# Editing an antibody Fv against a GIY-YIG nuclease family protein

The target, a GIY-YIG nuclease family protein from Bacteroidota: MKTKKELKDQYKQMEFPMGVFQVKCTVNEKVLVDNSVDIESKWNRHRMELKFGNHKNKDLQSDWNNYGEDKFVVETLSVLKKSEEENVNYNKELKALQNLIIEERKIENTY

The starting Fv, numbered sequentially along each chain: VH: QVQLQESGPGLVKPSETLSLTCTVSGGSISSDDYAWTWIRQSPGKGLEWIGHIFSDGRTNYNPSLKSRLTISIDTSKTQFSLKLSSVTAADTAIYYCVRIDASGGSPIWGQGTMVTVSS VL: DIQMTQSPSSLSASVGDRVTITCQASQDVQKFLNWYQQKPGKAPKLLIYDANKLQTGVPSRFSGSGSGTDFTFTISSLQPEDIATYFCQHQYGKTSAFGGGTKVEIK

Predicted starting complex, target first:
Amino acid sequence: MKTKKELKDQYKQMEFPMGVFQVKCTVNEKVLVDNSVDIESKWNRHRMELKFGNHKNKDLQSDWNNYGEDKFVVETLSVLKKSEEENVNYNKELKALQNLIIEERKIENTY
Amino acid sequence: QVQLQESGPGLVKPSETLSLTCTVSGGSISSDDYAWTWIRQSPGKGLEWIGHIFSDGRTNYNPSLKSRLTISIDTSKTQFSLKLSSVTAADTAIYYCVRIDASGGSPIWGQGTMVTVSS
Amino acid sequence: DIQMTQSPSSLSASVGDRVTITCQASQDVQKFLNWYQQKPGKAPKLLIYDANKLQTGVPSRFSGSGSGTDFTFTISSLQPEDIATYFCQHQYGKTSAFGGGTKVEIK
């Protein structure tokens, strides 16, 4: 069990993780697979859009409205480490990683 | 510490445009976590949701006000604004700007500004 | 438009009493209903979100229940500092609306 100080120190050492993640409906196991240079920020964007009815994926929006937020979980599927080079186009690499993860894990039940 | 402050004229003539600005201090307005919201309360009545805007410019408006309403955001100035055209006495109210946290955090309310519509 | 009908419009109760306020939506809003407290001269304060979730820092004597169209807000033991007006609010889909409010007074 981590102390308050240990948790605070861990948070200070965190980088913004980037990579591939999914939003999963625990009722029907459907997932939305996505990627981001900042996974936490992108999840917060999905949650905001879902709560206020603005999400582009209408099936996900419908399930969110029907089942509620507590039936959805967010899972990191793969992390992409930041390159020391400052000119790297992470978006292209993240899309490639997402496609690889979908194929490797045979993710088919999707929004 | 994040604070919201409404500003704008306290008196507006009928048929003119009510224009208010909310200035956000102690934090960024460019985060995707929040709905930047306008709510009003008329004297002797309850609260009325006006609408909100997200950091990317998308809006949702109260259908009863939509034809007269524009909400805008300026992330470089850390401000968002309200314009309500063709006002009548029914638009007299205390106007609040509010930061709504989609993740369940506590909302942050401005202090409110009284706007009176009178000839 | 989804209309919120809140009742009663006012009530008077003794310290220690159980207070119940109801809110009815004209359409199914699932559990996307909030409860606010407003004291004179101040901005509203969120007490309950998503029908039954207690906001951080809010005393446990406040609670909410319901889903769909019928919602209940309860103060289990009324305290003097609970004198206020209480509002329900739906945030369902792209719109939001408040109920008419319930003024709570101490006898």
């Amino acid at each position: 069990m981590k102390t308050k100080k240990e948790l605070k120190d861990q948070y200070k050492q965190m980088e913004f993780p980037m990579g591939v993640f999914q939003v999963k409906c625990t009722v029907n196991e459907k997932v939305l697979v996505d990627n981001s240079v900042d996974i936490e920020s992108k999840w917060n964007r999905h949650r905001m859009e879902l709560k206020f009815g603005n999400h582009k994926n209408k099936d996900l929006q419908s399930d969110w409205n029907n089942y509620g937020e507590d039936k959805f979980v967010v899972e990191t599927l793969s992390v992409l480490k930041k390159s020391e080079e400052e000119n790297v186009n992470y978006n292209k690499e993240l899309k490639a990683l997402q496609n690889l993860i979908i194929e490797e894990r045979k993710i088919e039940n999707t929004y | 510490q994040v604070q919201l402050q409404e500003s704008g004229p306290g008196l507006v003539k009928p048929s003119e445009t009510l224009s208010l600005t909310c200035t956000v201090s102690g934090g960024s307005i460019s985060s995707d976590d929040y709905a930047w919201t306008w709510i009003r309360q008329s004297p002797g009545k309850g609260l009325e949701w006006i609408g909100h805007i997200f950091s990317d410019g998308r809006t949702n408006y109260n259908p009863s006000l939509k034809s007269r309403l524009t909400i805008s955001i300026d992330t470089s100035k850390t401000q968002f604004s309200l314009k309500l055209s063709s006002v009548t006495a029914a638009d007299t109210a205390i106007y609040y700007c509010v930061r709504i946290d989609a993740s369940g955090g506590s909302p942050i309310w401005g202090q409110g500004t009284m706007v009176t519509v009178s000839s | 438009d989804i209309q919120m009908t809140q009742s009663p419009s006012s009530l008077s109760a003794s310290v220690g009493d159980r207070v119940t306020i109801t809110c009815q939506a004209s359409q199914d809003v699932q559990k996307f209903l909030n409860w606010y407290q407003q004291k004179p001269g101040k901005a509203p304060k969120l007490l309950i979100y998503d029908a039954n979730k207690l906001q951080t820092g809010v005393p446990s004597r406040f609670s909410g229940s319901g889903s769909g169209t019928d919602f209940t807000f309860t103060i289990s033991s009324l305290q003097p500092e609970d004198i206020a007006t209480y509002f329900c609010q739906h945030q369902y889909g792209k719109t939001s609306a408040f109920g008419g409010g319930t003024k709570v007074e101490i006898k």

Every structure and outcome here is a computed prediction, and none is a laboratory measurement.

## Trial 1: VL K94A

Q: VL K94, in CDR-L3, rests against target G53. What happens when it shrinks to alanine?

A: The prediction hardly moves, and the parent stays. VL A94 makes a backbone-to-backbone hydrogen bond with target F52, so the long side chain seems dispensable.

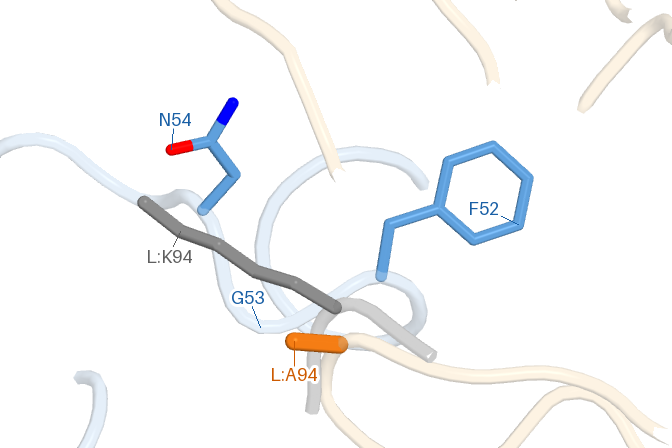
VL K94A near target F52, G53 and N54, with the old side chain gray, the new one orange and the target's residues blue. Here and below, any dashes link polar atoms that lie close in one sampled model; only those that persist from model to model count as bonds in the text.

## Trial 2: VH D33E + VH D56Y + VL F32P + VL D50L

Q: VH D33 hydrogen-bonds to target N44, and VH D56 forms a salt bridge with target R45 while lying near E49. VL F32 grazes target W64, and VL D50 sits near the like-charged target E69. Can they all change together?

A: The variant underperforms in silico and is dropped. It has no reliable pose. Losing the salt bridge or constraining CDR-L1 with proline could matter, but the effects cannot be separated.

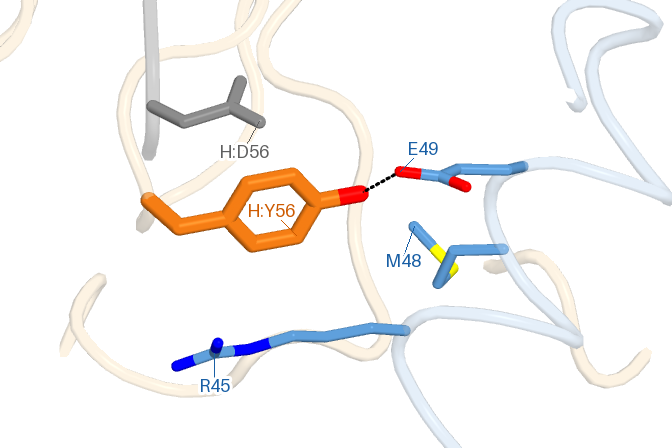
VH D56Y with target R45, M48 and E49.

## Trial 3: VH S55A

Q: VH S55, in CDR-H2, has no lasting contact with the target. Does its hydroxyl matter?

A: Apparently not: the result is level with the parent, which is kept. Alanine also stays clear of the target.

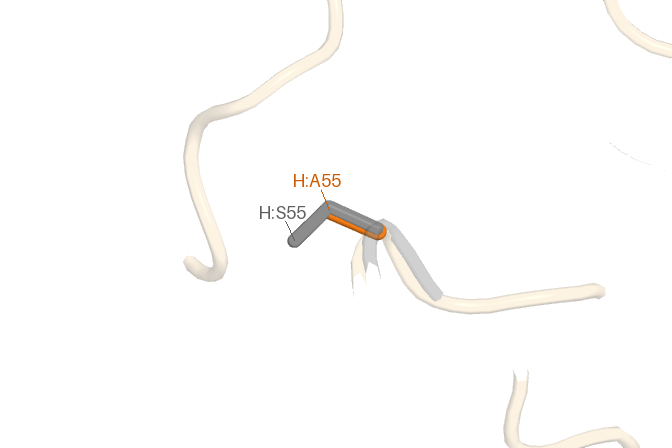
VH S55A, with the old binder laid onto the new pose and no target residue close enough to draw.

## Trial 4: VL Y92K

Q: VL Y92, in CDR-L3, only brushes target N65. What does a lysine do here?

A: It makes no real difference in silico and is not adopted. VL K92 finds no steady partner, and the ring's faint contact seems to have counted for little.

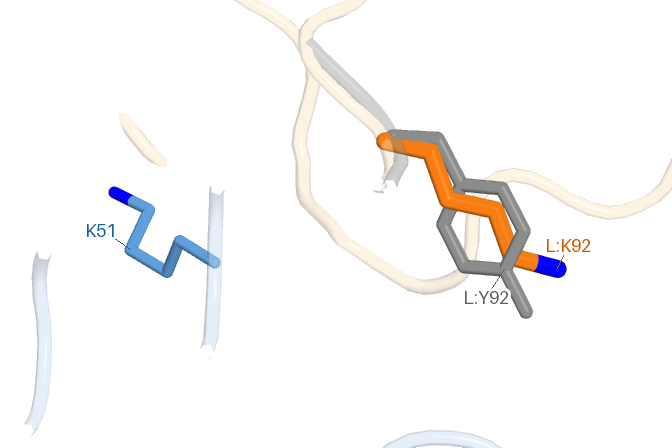
VL Y92K near target K51, with the old binder laid onto the new pose.

## Trial 5: VL Q91E

Q: VL Q91, in CDR-L3, lies against target F52. What comes of a similar shape with a negative charge?

A: A predicted gain, and this becomes the parent. VL E91 forms a salt bridge with target K51, the likely source of the benefit. VL Y92 also gains a hydrogen bond to target N65, while VH A35 loses its packing on target F52 and VL K94 its packing on target G53.

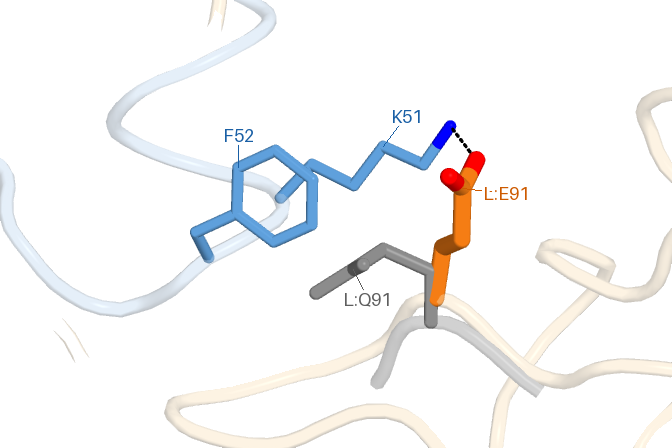
VL Q91E with target K51 and F52, the old binder laid onto the new pose.

## Trial 6: VH R58G + VH A102L + VL D50N + VL G93D

Q: In the parent, VH R58 pairs with target E49 and hydrogen-bonds to the N54 backbone. VH A102 touches target M48 and makes a backbone hydrogen bond to R47. VL D50 pairs with target R47, and VL G93 bonds backbone to backbone with target K51. How does replacing them all fare?

A: The predicted loss is large, so the parent stands. No dependable pose emerges. The set removes salt-bridging charges from both chains and enlarges small interface residues, any of which might be responsible.

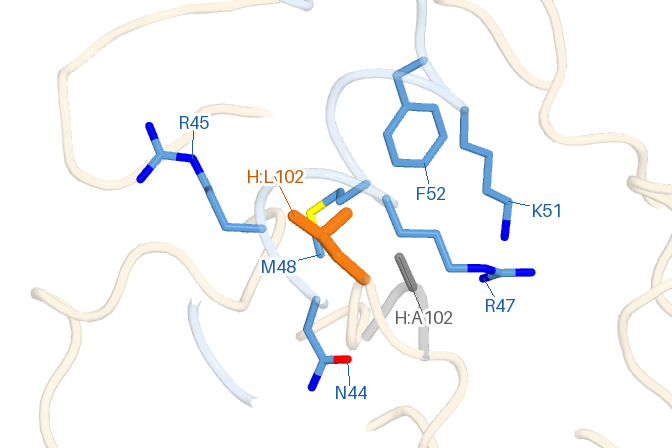
VH A102L among target N44, R45, R47, M48, K51 and F52, with the variant laid onto the earlier design's pose.

## Trial 7: VL Q30L

Q: VL Q30, in CDR-L1, hydrogen-bonds to the backbone of target W64 and E69. Can leucine take its place?

A: Leucine underperforms badly in silico and is discarded. The complex no longer settles into a trustworthy pose. Leucine's side chain cannot hydrogen-bond, which suggests that the glutamine amide anchors this edge of the interface.

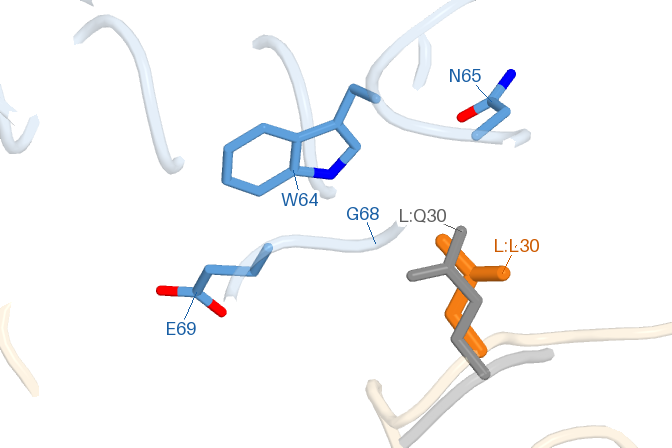
VL Q30L near target W64, N65, G68 and E69.

## Trial 8: VH D56E

Q: VH D56, in CDR-H2, pairs with target R45 but lies near the acidic E49. What does a longer acid do?

A: The outcome is essentially a tie, leaving the parent in place. VH E56 has no steady contact, while VL F32 gains packing on target R47 and W64, and VL D50 is no longer close to target E69. These shifts may offset the lost salt bridge, or it may be worth little.

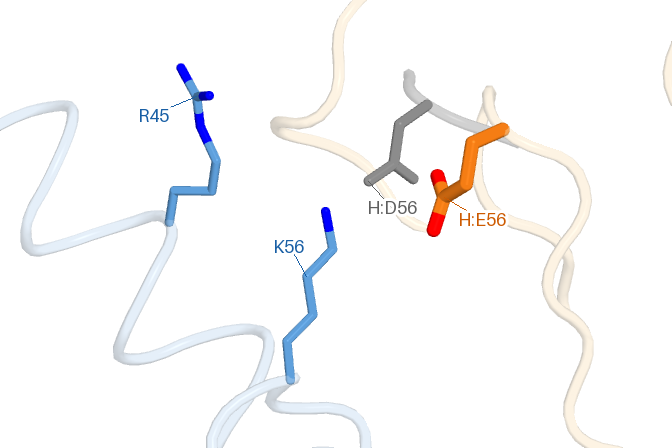
VH D56E with target R45 and K56.

## Trial 9: VL E91S

Q: VL E91 holds the salt bridge to target K51. What if it becomes serine?

A: A steep predicted loss follows, and glutamate stays. The variant cannot be placed with confidence. Since the uncharged glutamine did support a pose, serine probably lacks the necessary reach as well as the charge.

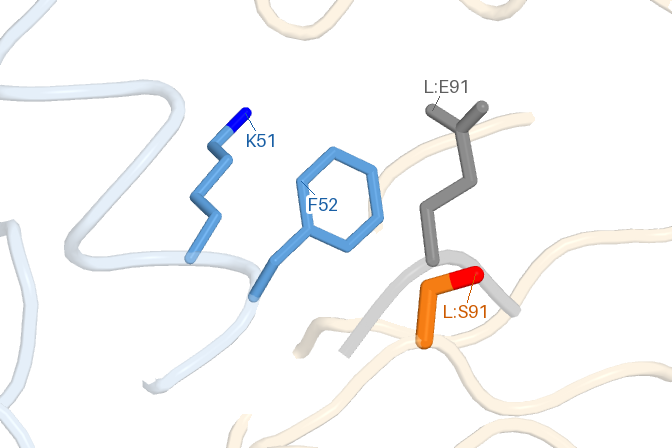
VL E91S with target K51 and F52.

## Trial 10: VL Y92Q

Q: VL Y92 now hydrogen-bonds to target N65. How does glutamine compare?

A: It outperforms the parent by a wide margin in silico and is carried forward. VL Q92 itself only skims target K51, but the VH contacts rearrange. VH D33 takes over the salt bridge to target R45 from VH D32 and VH D56. VH D56 pairs with target K56 instead, VH F54 packs on target E49, and VH R58 is no longer near the like-charged target R45.

The benefit may come from this better arrangement of charges. Removing the ring is unlikely to be the whole explanation, since lysine changed little here, albeit on an earlier parent.

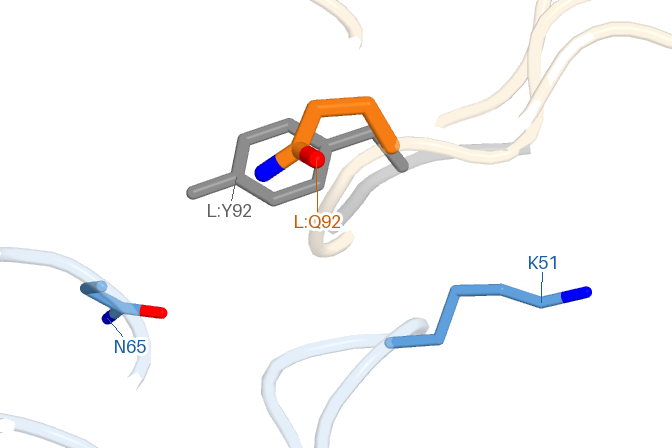
VL Y92Q with target K51 and N65.

## Trial 11: VH D32Y + VL F32W + VL E91S + VL G93S

Q: VH D32 leans on target R45, and VL F32 on target K51 and E69. VL E91 contacts target F52 and pairs with K51, whose backbone bonds to VL G93. What do larger aromatics and serines do at these positions?

A: Together they bring a heavy predicted loss and are set aside. No convincing pose remains. VL E91S was damaging alone and could be enough to explain this, so the other edits cannot be judged.

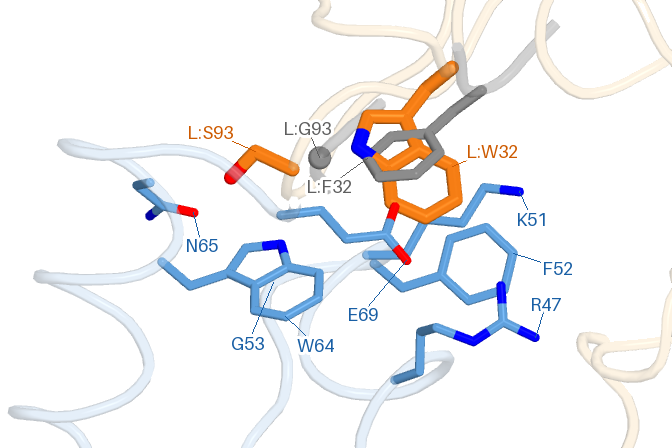
VL F32W + VL G93S with target R47, K51, F52, G53, W64, N65 and E69.

## Trial 12: VL G93M

Q: VL G93, in CDR-L3, meets target K51 through a backbone hydrogen bond. Is there room for methionine?

A: The variant sharply underperforms in silico, and glycine is retained. The backbone bond survives, but VH F54 loses its packing on target E49 and F52. The salt bridge to target R45 reverts from VH D33 to VH D32, and VH A35 picks up target M48. The added bulk, or the loss of glycine's flexibility, may shift how the whole Fv sits.

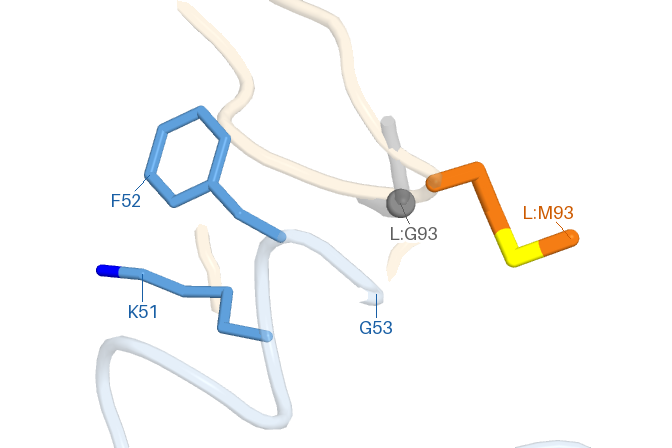
VL G93M with target K51, F52 and G53.

## Trial 13: VH D32A + VH N60R + VH I100A + VL D50Y

Q: VH D32 contacts target R45, VH N60 hydrogen-bonds to the backbone of target F52, and VH I100 lightly touches target M48 and F52. VL D50 pairs with target R47. What is the combined effect of replacing them?

A: The parent survives, as the predicted loss is severe. The variant's pose is unresolved. Removing acids beside target arginines while adding an arginine plausibly clashes with this basic patch, though no edit is isolated.

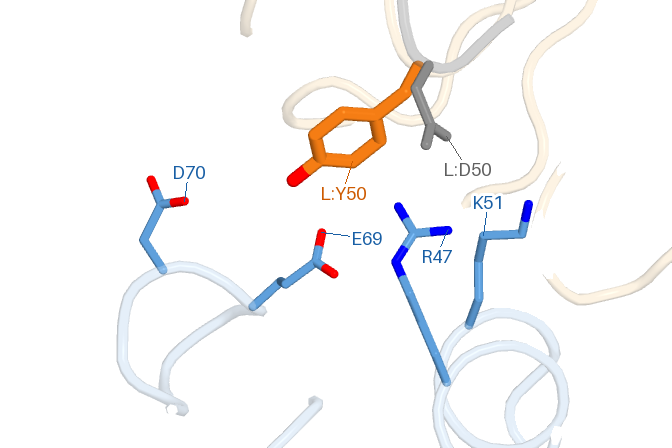
VL D50Y near target R47, K51, E69 and D70, with the variant laid onto the earlier design's pose.

## Trial 14: VH G57E

Q: VH G57, in CDR-H2, makes no stable contact with the target. Does adding an acid change anything?

A: The prediction is about even, so the parent is unchanged. The glutamate finds no lasting partner either.

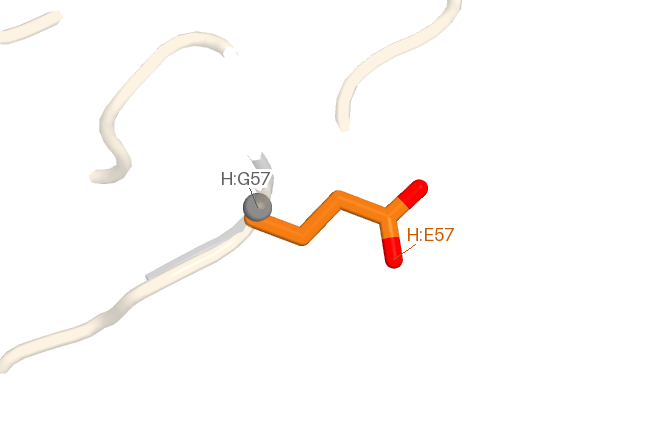
VH G57E, with no target residue close enough to draw.

## Trial 15: VH D32E + VH S55A + VH G57E + VH S106G

Q: VH D32, in CDR-H1, packs against target R45, while VH S55, VH G57 and the CDR-H3 residue VH S106 have no steady contacts. How do these edits fare as a group?

A: They give a predicted gain, and all are kept. VH E32 still packs against target R45, the others remain out of steady contact, and VH F54 loses its packing on target E49. The contacts do not explain the gain. VH S55A and VH G57E were each neutral alone, but that does not establish which edit helps here.

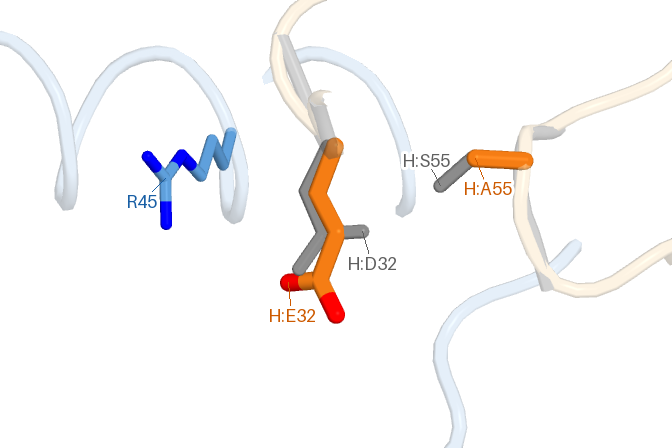
VH D32E + VH S55A, with target R45.

## The best design

The design from trial 15 is the overall best, far outperforming the start in silico with a confidently predicted interface. It carries VH D32E + VH S55A + VH G57E + VH S106G + VL Q91E + VL Y92Q.

Its sequence: VH: QVQLQESGPGLVKPSETLSLTCTVSGGSISSEDYAWTWIRQSPGKGLEWIGHIFADERTNYNPSLKSRLTISIDTSKTQFSLKLSSVTAADTAIYYCVRIDASGGGPIWGQGTMVTVSS VL: DIQMTQSPSSLSASVGDRVTITCQASQDVQKFLNWYQQKPGKAPKLLIYDANKLQTGVPSRFSGSGSGTDFTFTISSLQPEDIATYFCQHEQGKTSAFGGGTKVEIK

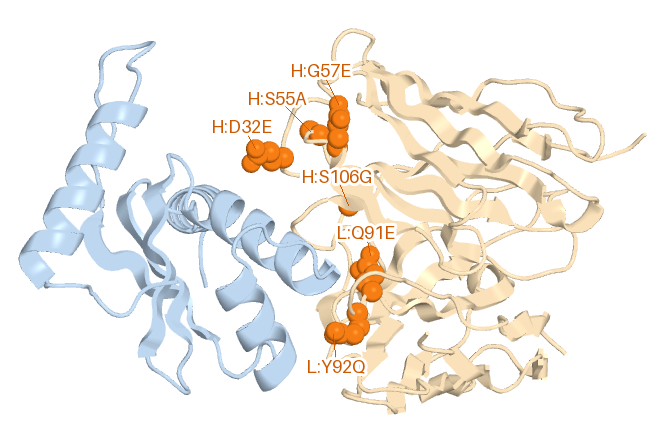
The whole final complex, with the target pale blue, the binder pale orange and the side chains that differ from the start as orange spheres.

## What this target wants

The predictions favor acids facing the target's basic residues. The best evidence is for glutamate at VL 91, paired with target K51. VH D33, VL D50 and VH D56 pair with target R45, R47 and K56, respectively, while VH R58 supplies the opposite charge for target E49. These other pairings are less well tested, and VH 56 tolerated glutamate on an earlier parent.

Around target M48 and F52, the modelled packing comes from the rings of VH H52 and VH F54 and the small VH A102. The target's exposed backbone takes polar partners: VL Q30 at E69, VH N60 at F52 and VL G93 at K51. At VL 92, glutamine is preferred to tyrosine, apparently for indirect reasons.

The predictions argue against leucine at VL 30, serine at VL 91 and methionine at VL 93, which suggests keeping an amide, a long acid and a glycine there. Every combination that replaced several target-contacting residues at once also lost out. VH 55, VH 57 and VL 94 appear more forgiving.